The target was a gamma-glutamyl-gamma-aminobutyrate hydrolase family protein from unclassified Chloroflexota.

Target sequence: MTEVERRPRVALTIGKATTARSLASRRSYVDALERAGAEVVVVEPGDELPADVDALCIAGGPDIAPGRYGESDPGHLAKEPDPPRDELELDAATRAFARDLPVLGICRGFQVLNVARGGKLVLHVDDHEPDDPGGVRAHREVIVRSGSKLAEACGSERLDVNSRHHQAVTEELLGRGLVPTAAVGGLVEAFEATDQRWVLGVQWHPERTAEVSPEARRIFDAFVAAAARTTASAR

Starting minibinder sequence: MTPSEKLKKFFEKKGMNFKDIVKFLKKAYKDDKEALKILNAFEKENKKSGYAQLYNYLDTLIDKGLKKDLFQ

Computed backbone of the complex, before any changes:
Amino acid sequence: MTEVERRPRVALTIGKATTARSLASRRSYVDALERAGAEVVVVEPGDELPADVDALCIAGGPDIAPGRYGESDPGHLAKEPDPPRDELELDAATRAFARDLPVLGICRGFQVLNVARGGKLVLHVDDHEPDDPGGVRAHREVIVRSGSKLAEACGSERLDVNSRHHQAVTEELLGRGLVPTAAVGGLVEAFEATDQRWVLGVQWHPERTAEVSPEARRIFDAFVAAAARTTASAR
Amino acid sequence: MTPSEKLKKFFEKKGMNFKDIVKFLKKAYKDDKEALKILNAFEKENKKSGYAQLYNYLDTLIDKGLKKDLFQ
């Protein structure tokens, strides 16, 4: 019964938890991954991706500094850039790709995976954040590409998801080896990597479980299952 | 309706101010050290106003489990 004795070890890259917002955000990611069966290893700016993890999850957070994708930002549209976090997460993504680890990128993490593959970001989009504090903005009936990892993970080709971002990716801004698997209004909402066994980016926040359909948050189960296969085959 | 929207309506119906809401939530989550860290940080950050921002975090707290009789 050796396959059930060790939980997959998932590295979660995330900012330092010093405020109510960052403490709550960390709790939501850790809870979602633990409910899916993972042992979570929190990795903060200043740390390195541990060698003994089975998968990488990159959390939501502040904007990537535009210079990391070759753009100037004279209008200062990027909000609260965090260069030490950019360094951690772009390096971690590159190392995880080299090891063919499962990778899940959420919101900022979706954008980090794109930039790590040489892609770019739209510096600002309107109408993709909630209108009011405490509110929810939703995308209903989002079409998921048939046969994609996202469709398989969620058990559905239609999802209700939330929207809490002001930067975005269009299809022409996708990095090398990334293909779109869901889109809303010309903006990519999900992608997967074609040259890795399990890499998925989503622009929404599935860790905010009250805001998305049950199908849209099943992504954590699929991710941890992929991590468990790393444990069985590579360890 | 999200659980945080339900709580917002509950607090508004009860006429609770910021201090009342924080006290209520600390009591409800008294055995959850992580929730108390969040509530303490929030209280420090928002002494006179800002419970609109509290609703951004309530779904995280509720997802761990609110006490059954909170809405009774």

All structures and outcomes described here were predicted by computation, and none was measured in an experiment.

The first candidate had tyrosine in place of the binder's Asp32, and computed binding went down from the starting baseline. Asp32 sat in a loop and formed a salt bridge with the target's Arg27, which a bulky, neutral ring could not reproduce. The candidate could not be placed reliably on the target, so that explanation remained an inference.

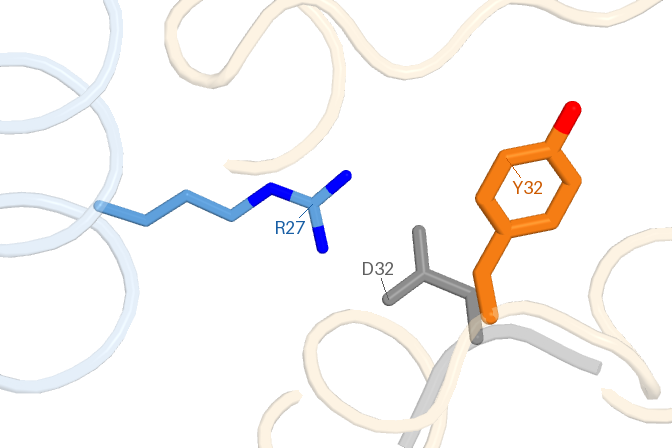
Tyrosine (orange) in place of Asp32 (gray), overlaid on the baseline pose, with the target's Arg27 in blue. Throughout, dashed lines are the polar contacts of just the one model drawn; the text counts only contacts that most of the models share.

Lysine in place of Glu34, in the binder's third helix, was predicted to be harmful. The glutamate had only grazed the target's Arg27, and the lysine version had no dependable binding pose. Putting a positive charge near that arginine may have introduced repulsion.

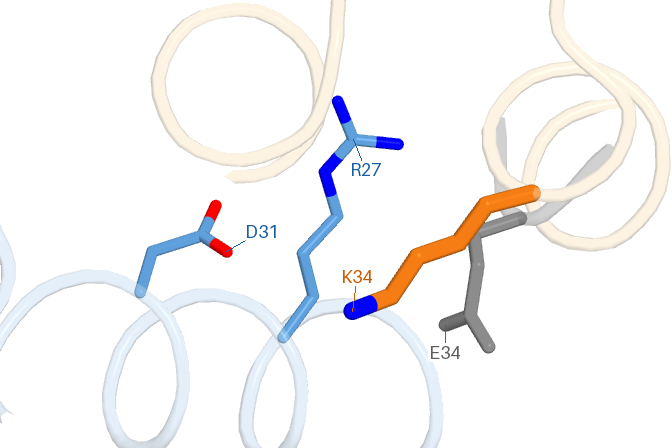
Lysine in place of Glu34, overlaid on the baseline pose beside the target's Arg27 and Asp31.

With asparagine in place of the binder's Asp32, computed binding fell. Asparagine is close to aspartate in shape but lacks the charge for a salt bridge with the target's Arg27, and the pose was again uncertain. Together with the tyrosine result, this suggested that the negative charge mattered here.

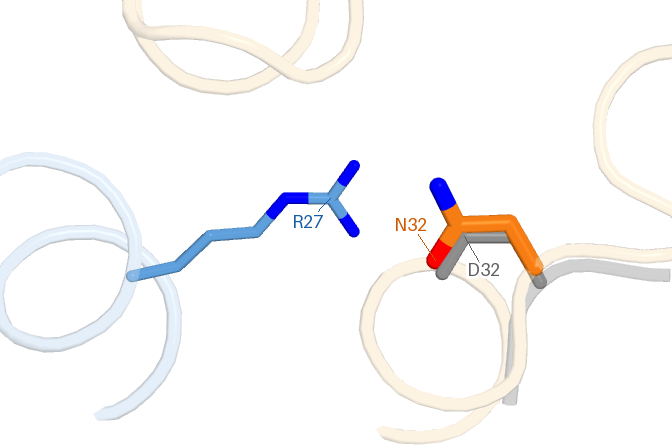
Asparagine in place of Asp32, superimposed on the baseline pose near the target's Arg27.

Arginine in place of Tyr57, in the binder's fourth helix, lowered computed binding. The tyrosine had rested against the target's Ala20, Arg21 and Ala24. No trustworthy pose emerged for the candidate, but a flexible, positive side chain was probably a poor substitute for a flat ring on a patch of alanines and an arginine.

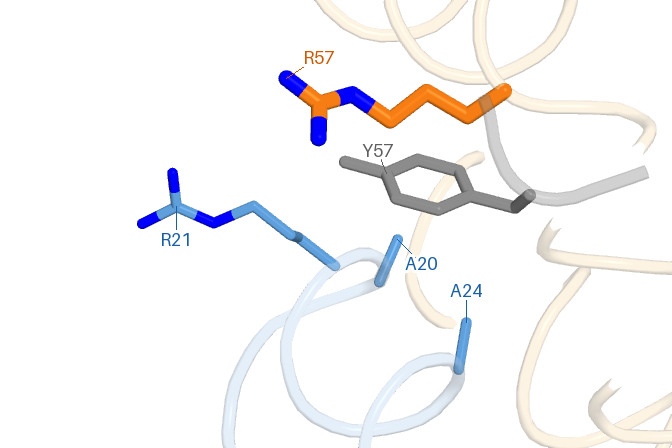
Arginine in place of Tyr57, overlaid on the baseline pose with the target's Ala20, Arg21 and Ala24.

Tyrosine in place of Ala52, also in the fourth helix, was predicted to be harmless, with no clear benefit. Where alanine had scarcely reached the target's Gly134, the ring lay against both Pro133 and Gly134. Elsewhere, the binder's Glu34 gained packing and a salt bridge with the target's Arg27. The added contacts did not translate into a gain, and the starting design remained the baseline.

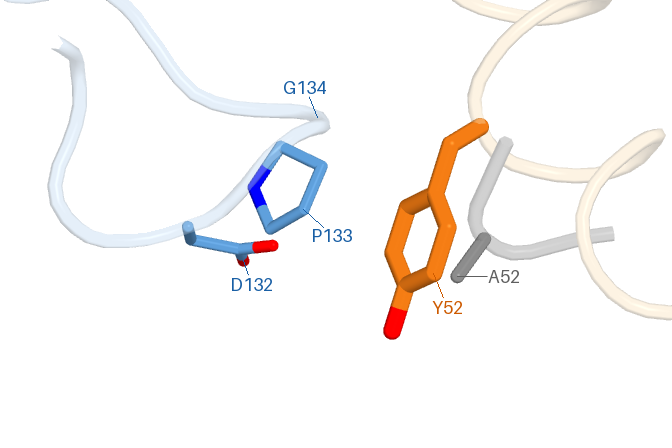
Tyrosine in place of Ala52, with the target's Asp132, Pro133 and Gly134.

Aspartate in place of the binder's Gln53 sent computed binding up sharply. The glutamine had made no consistent contact from this fourth-helix position, whereas aspartate lay against the target's Arg21 and formed salt bridges with both Arg21 and Arg208. A short acidic side chain appeared well suited to linking these arginines, one on a helix and the other on a loop.

Other binder residues also gained contacts: Glu34 formed a salt bridge with the target's Arg27, Ala52 a backbone-to-backbone hydrogen bond with Gly134, and Asn56 a hydrogen bond with Ser28. This candidate became the baseline.

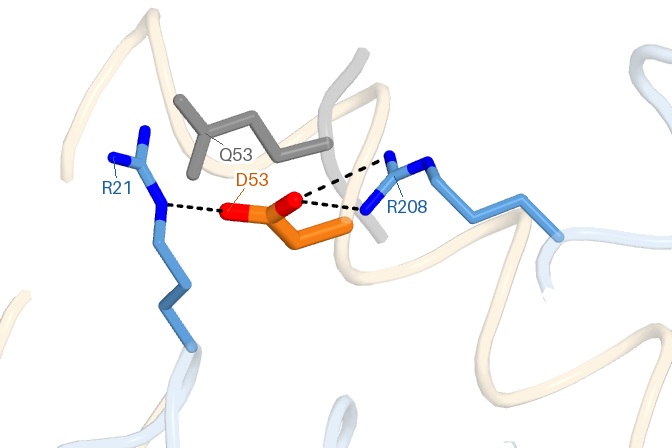
Aspartate in place of Gln53, with the earlier binder overlaid on the new pose beside the target's Arg21 and Arg208.

Phenylalanine in place of Glu45, in the binder's third helix, was predicted to be very harmful. The glutamate had touched the target's Ala20 and hydrogen-bonded to its backbone, while phenylalanine kept no lasting contact. The site seemed to need a hydrogen-bond acceptor, a role the ring could not fill.

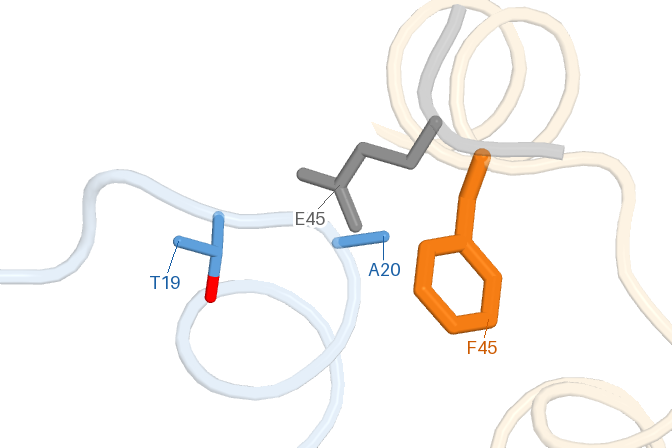
Phenylalanine in place of Glu45, near the target's Thr19 and Ala20.

When the binder had methionine in place of Glu45, computed binding dropped steeply. Methionine preserved the packing against the target's Ala20 but lost the hydrogen bond. The binder's Ser49 and Asp59 also lost their packing against the target's Pro133 and Ala210, respectively. Both replacements at position 45 thus pointed to the backbone hydrogen bond as the likely reason to keep glutamate.

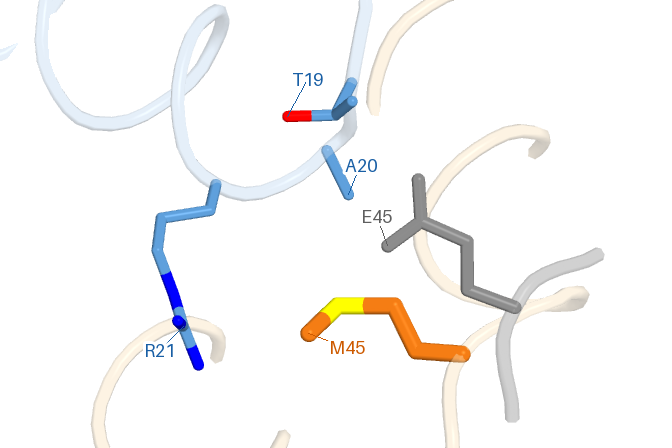
Methionine in place of Glu45, with the target's Thr19, Ala20 and Arg21.

Glutamine in place of Asp59, in the binder's fourth helix, was predicted to be very helpful. Aspartate had hydrogen-bonded to the target's Thr209 and the backbone of Ala210. Glutamine kept only the packing against Ala210, while the binder's Ala52 gained contact with the target's Gly135. These contacts did not readily explain so large a gain. In the starting design, however, Asp59 had lain near the target's Glu211, so a neutral amide may have relieved repulsion. Gln59 joined Asp53 in the baseline.

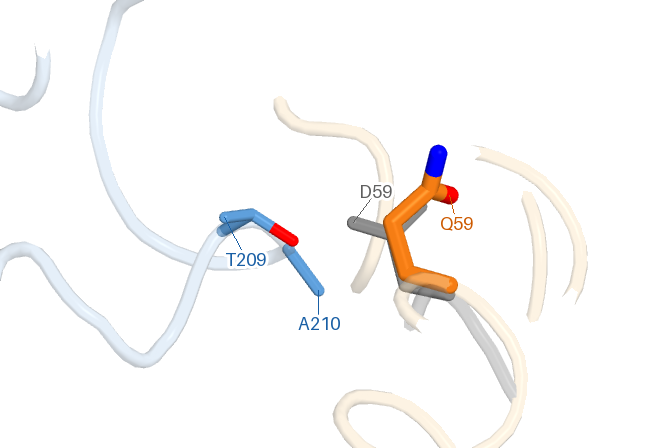
Glutamine in place of Asp59, beside the target's Thr209 and Ala210.

Leucine in place of Gly50, in the same helix, raised computed binding. Glycine had made no regular contact, but leucine leaned on the target's Arg21. The backbone of the binder's Ser49 also gained a hydrogen bond to that arginine, and its Asn56 settled against the target's Ala210. Replacing a flexible glycine may have steadied this part of the helix, apart from any benefit of packing. Leu50 was carried forward.

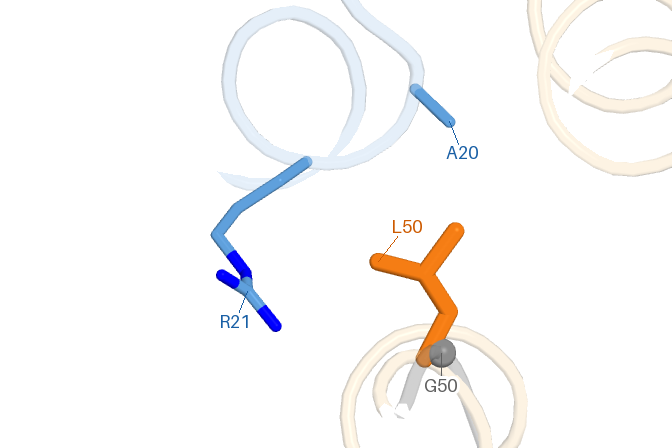
Leucine in place of Gly50, with the target's Ala20 and Arg21.

Aspartate in place of the binder's Gln59 restored the original residue and was predicted to be harmful. It kept contact with the target's Ala210 and added packing and a hydrogen bond with Thr209, while the binder's Thr60 reached the target's Arg27 and Asp31. However, the binder's Pro3 and Ser4 lost their contacts with Ala210, including a hydrogen bond between backbones. The result again suggested that a negative charge here cost more than its hydrogen bonding returned, and Gln59 stayed.

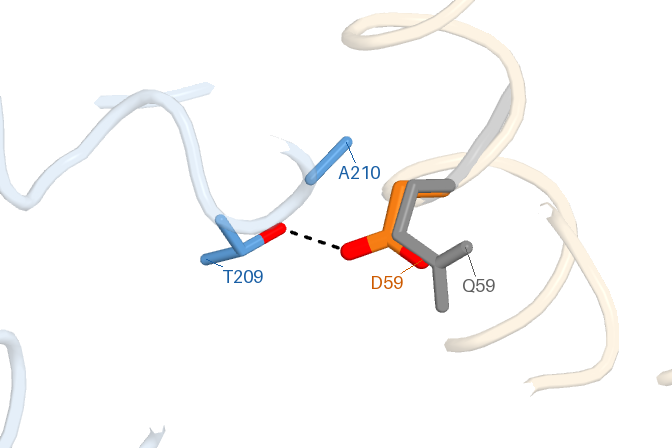
Aspartate in place of Gln59, beside the target's Thr209 and Ala210.

With tryptophan in place of the binder's Leu50, computed binding went down. The larger side chain touched the target's Ala20 as well as Arg21, so the contacts alone did not account for the decline. Its rigid bulk may have been awkward to accommodate.

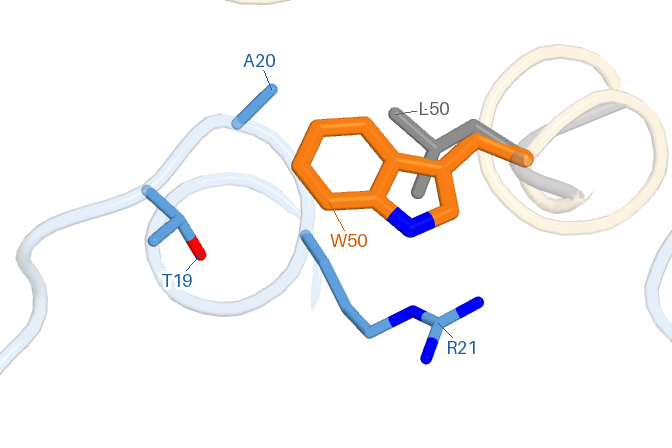
Tryptophan in place of Leu50, near the target's Thr19, Ala20 and Arg21.

Threonine in place of Leu50 left computed binding about level. It only brushed the target's Arg21, while the binder's Glu45 gained contact with the target's Thr19. Close packing against Arg21 therefore seemed dispensable, and a moderately sized residue other than glycine may have been enough. The baseline kept leucine.

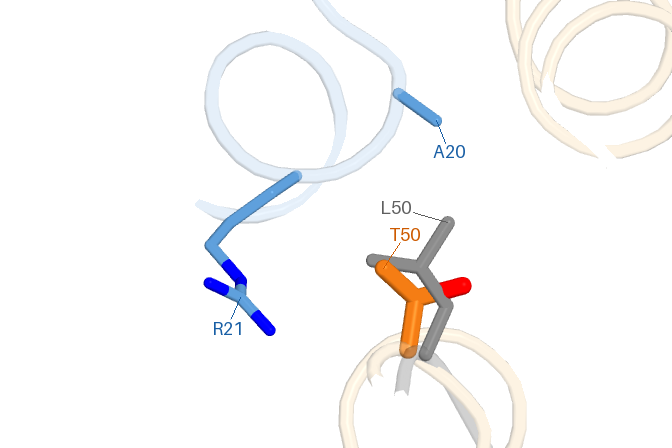
Threonine in place of Leu50, with the target's Ala20 and Arg21.

Leucine in place of Phe24, in the binder's second helix, was predicted to be harmless. Neither residue engaged the target consistently, which probably explained why this hydrophobic exchange made little difference. The change was not retained.

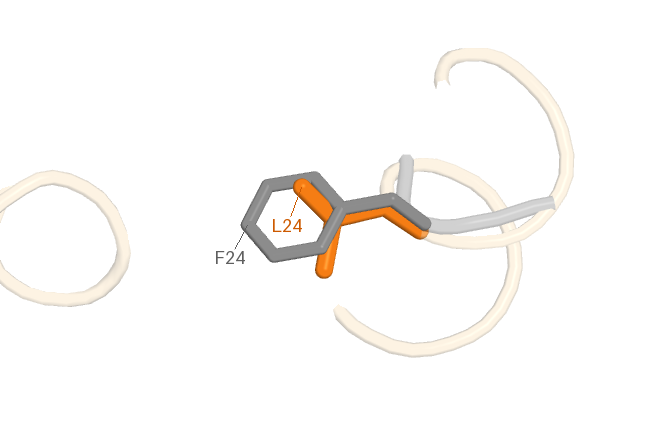
Leucine in place of Phe24, with no target residue near enough to show.

Asparagine in place of Ile38, in the binder's third helix, caused a large fall in computed binding. Isoleucine had nestled against the target's Leu23 and Ala24, a nonpolar patch likely to suit a polar amide poorly. The candidate had no convincing pose from which to read new contacts, and the baseline stood.

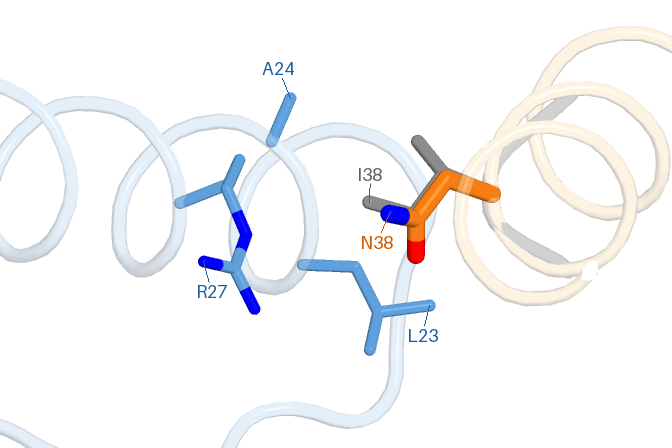
Asparagine in place of Ile38, overlaid on the baseline pose with the target's Leu23, Ala24 and Arg27.

The best design overall carried leucine in place of Gly50, aspartate in place of Gln53 and glutamine in place of Asp59. Its computed binding was far above that of the start, and its interface was modelled with confidence.

Final sequence: MTPSEKLKKFFEKKGMNFKDIVKFLKKAYKDDKEALKILNAFEKENKKSLYADLYNYLQTLIDKGLKKDLFQ

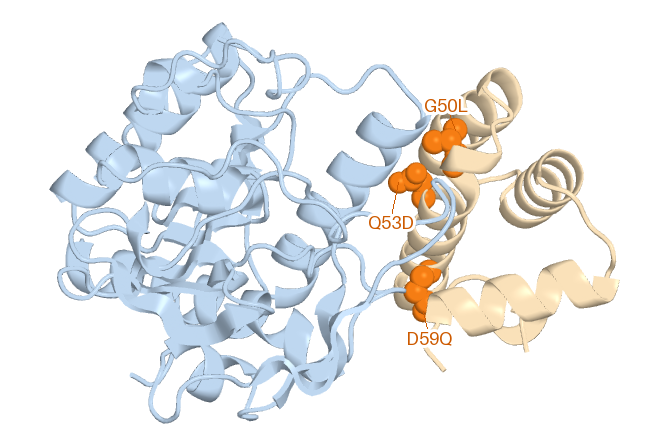
The whole final complex, with the target pale blue, the binder pale orange and the side chains that differ from the start as orange spheres.

Against this target, the predictions favored acidic binder residues facing the arginines. Asp53 paired with the target's Arg21 and Arg208, and Glu34 with Arg27. Asp32 was also preferred to neutral replacements in the starting design, although its salt bridge was absent from the final interface. Along the target helix bearing Ala20, Leu23 and Ala24, the predictions favored a hydrophobic side chain at binder position 38, an aromatic ring at 57 and a glutamate at 45 to hydrogen-bond to the backbone of Ala20.

Near the target's Ala210 and Glu211, neutral glutamine was preferred at binder position 59, while position 50 suited a moderate side chain such as leucine or threonine. The changes predicted to be worth avoiding were positive charge at 34 or 57, a polar residue at 38, a hydrophobic one at 45, glycine or tryptophan at 50, and aspartate at 59, even where they added contacts.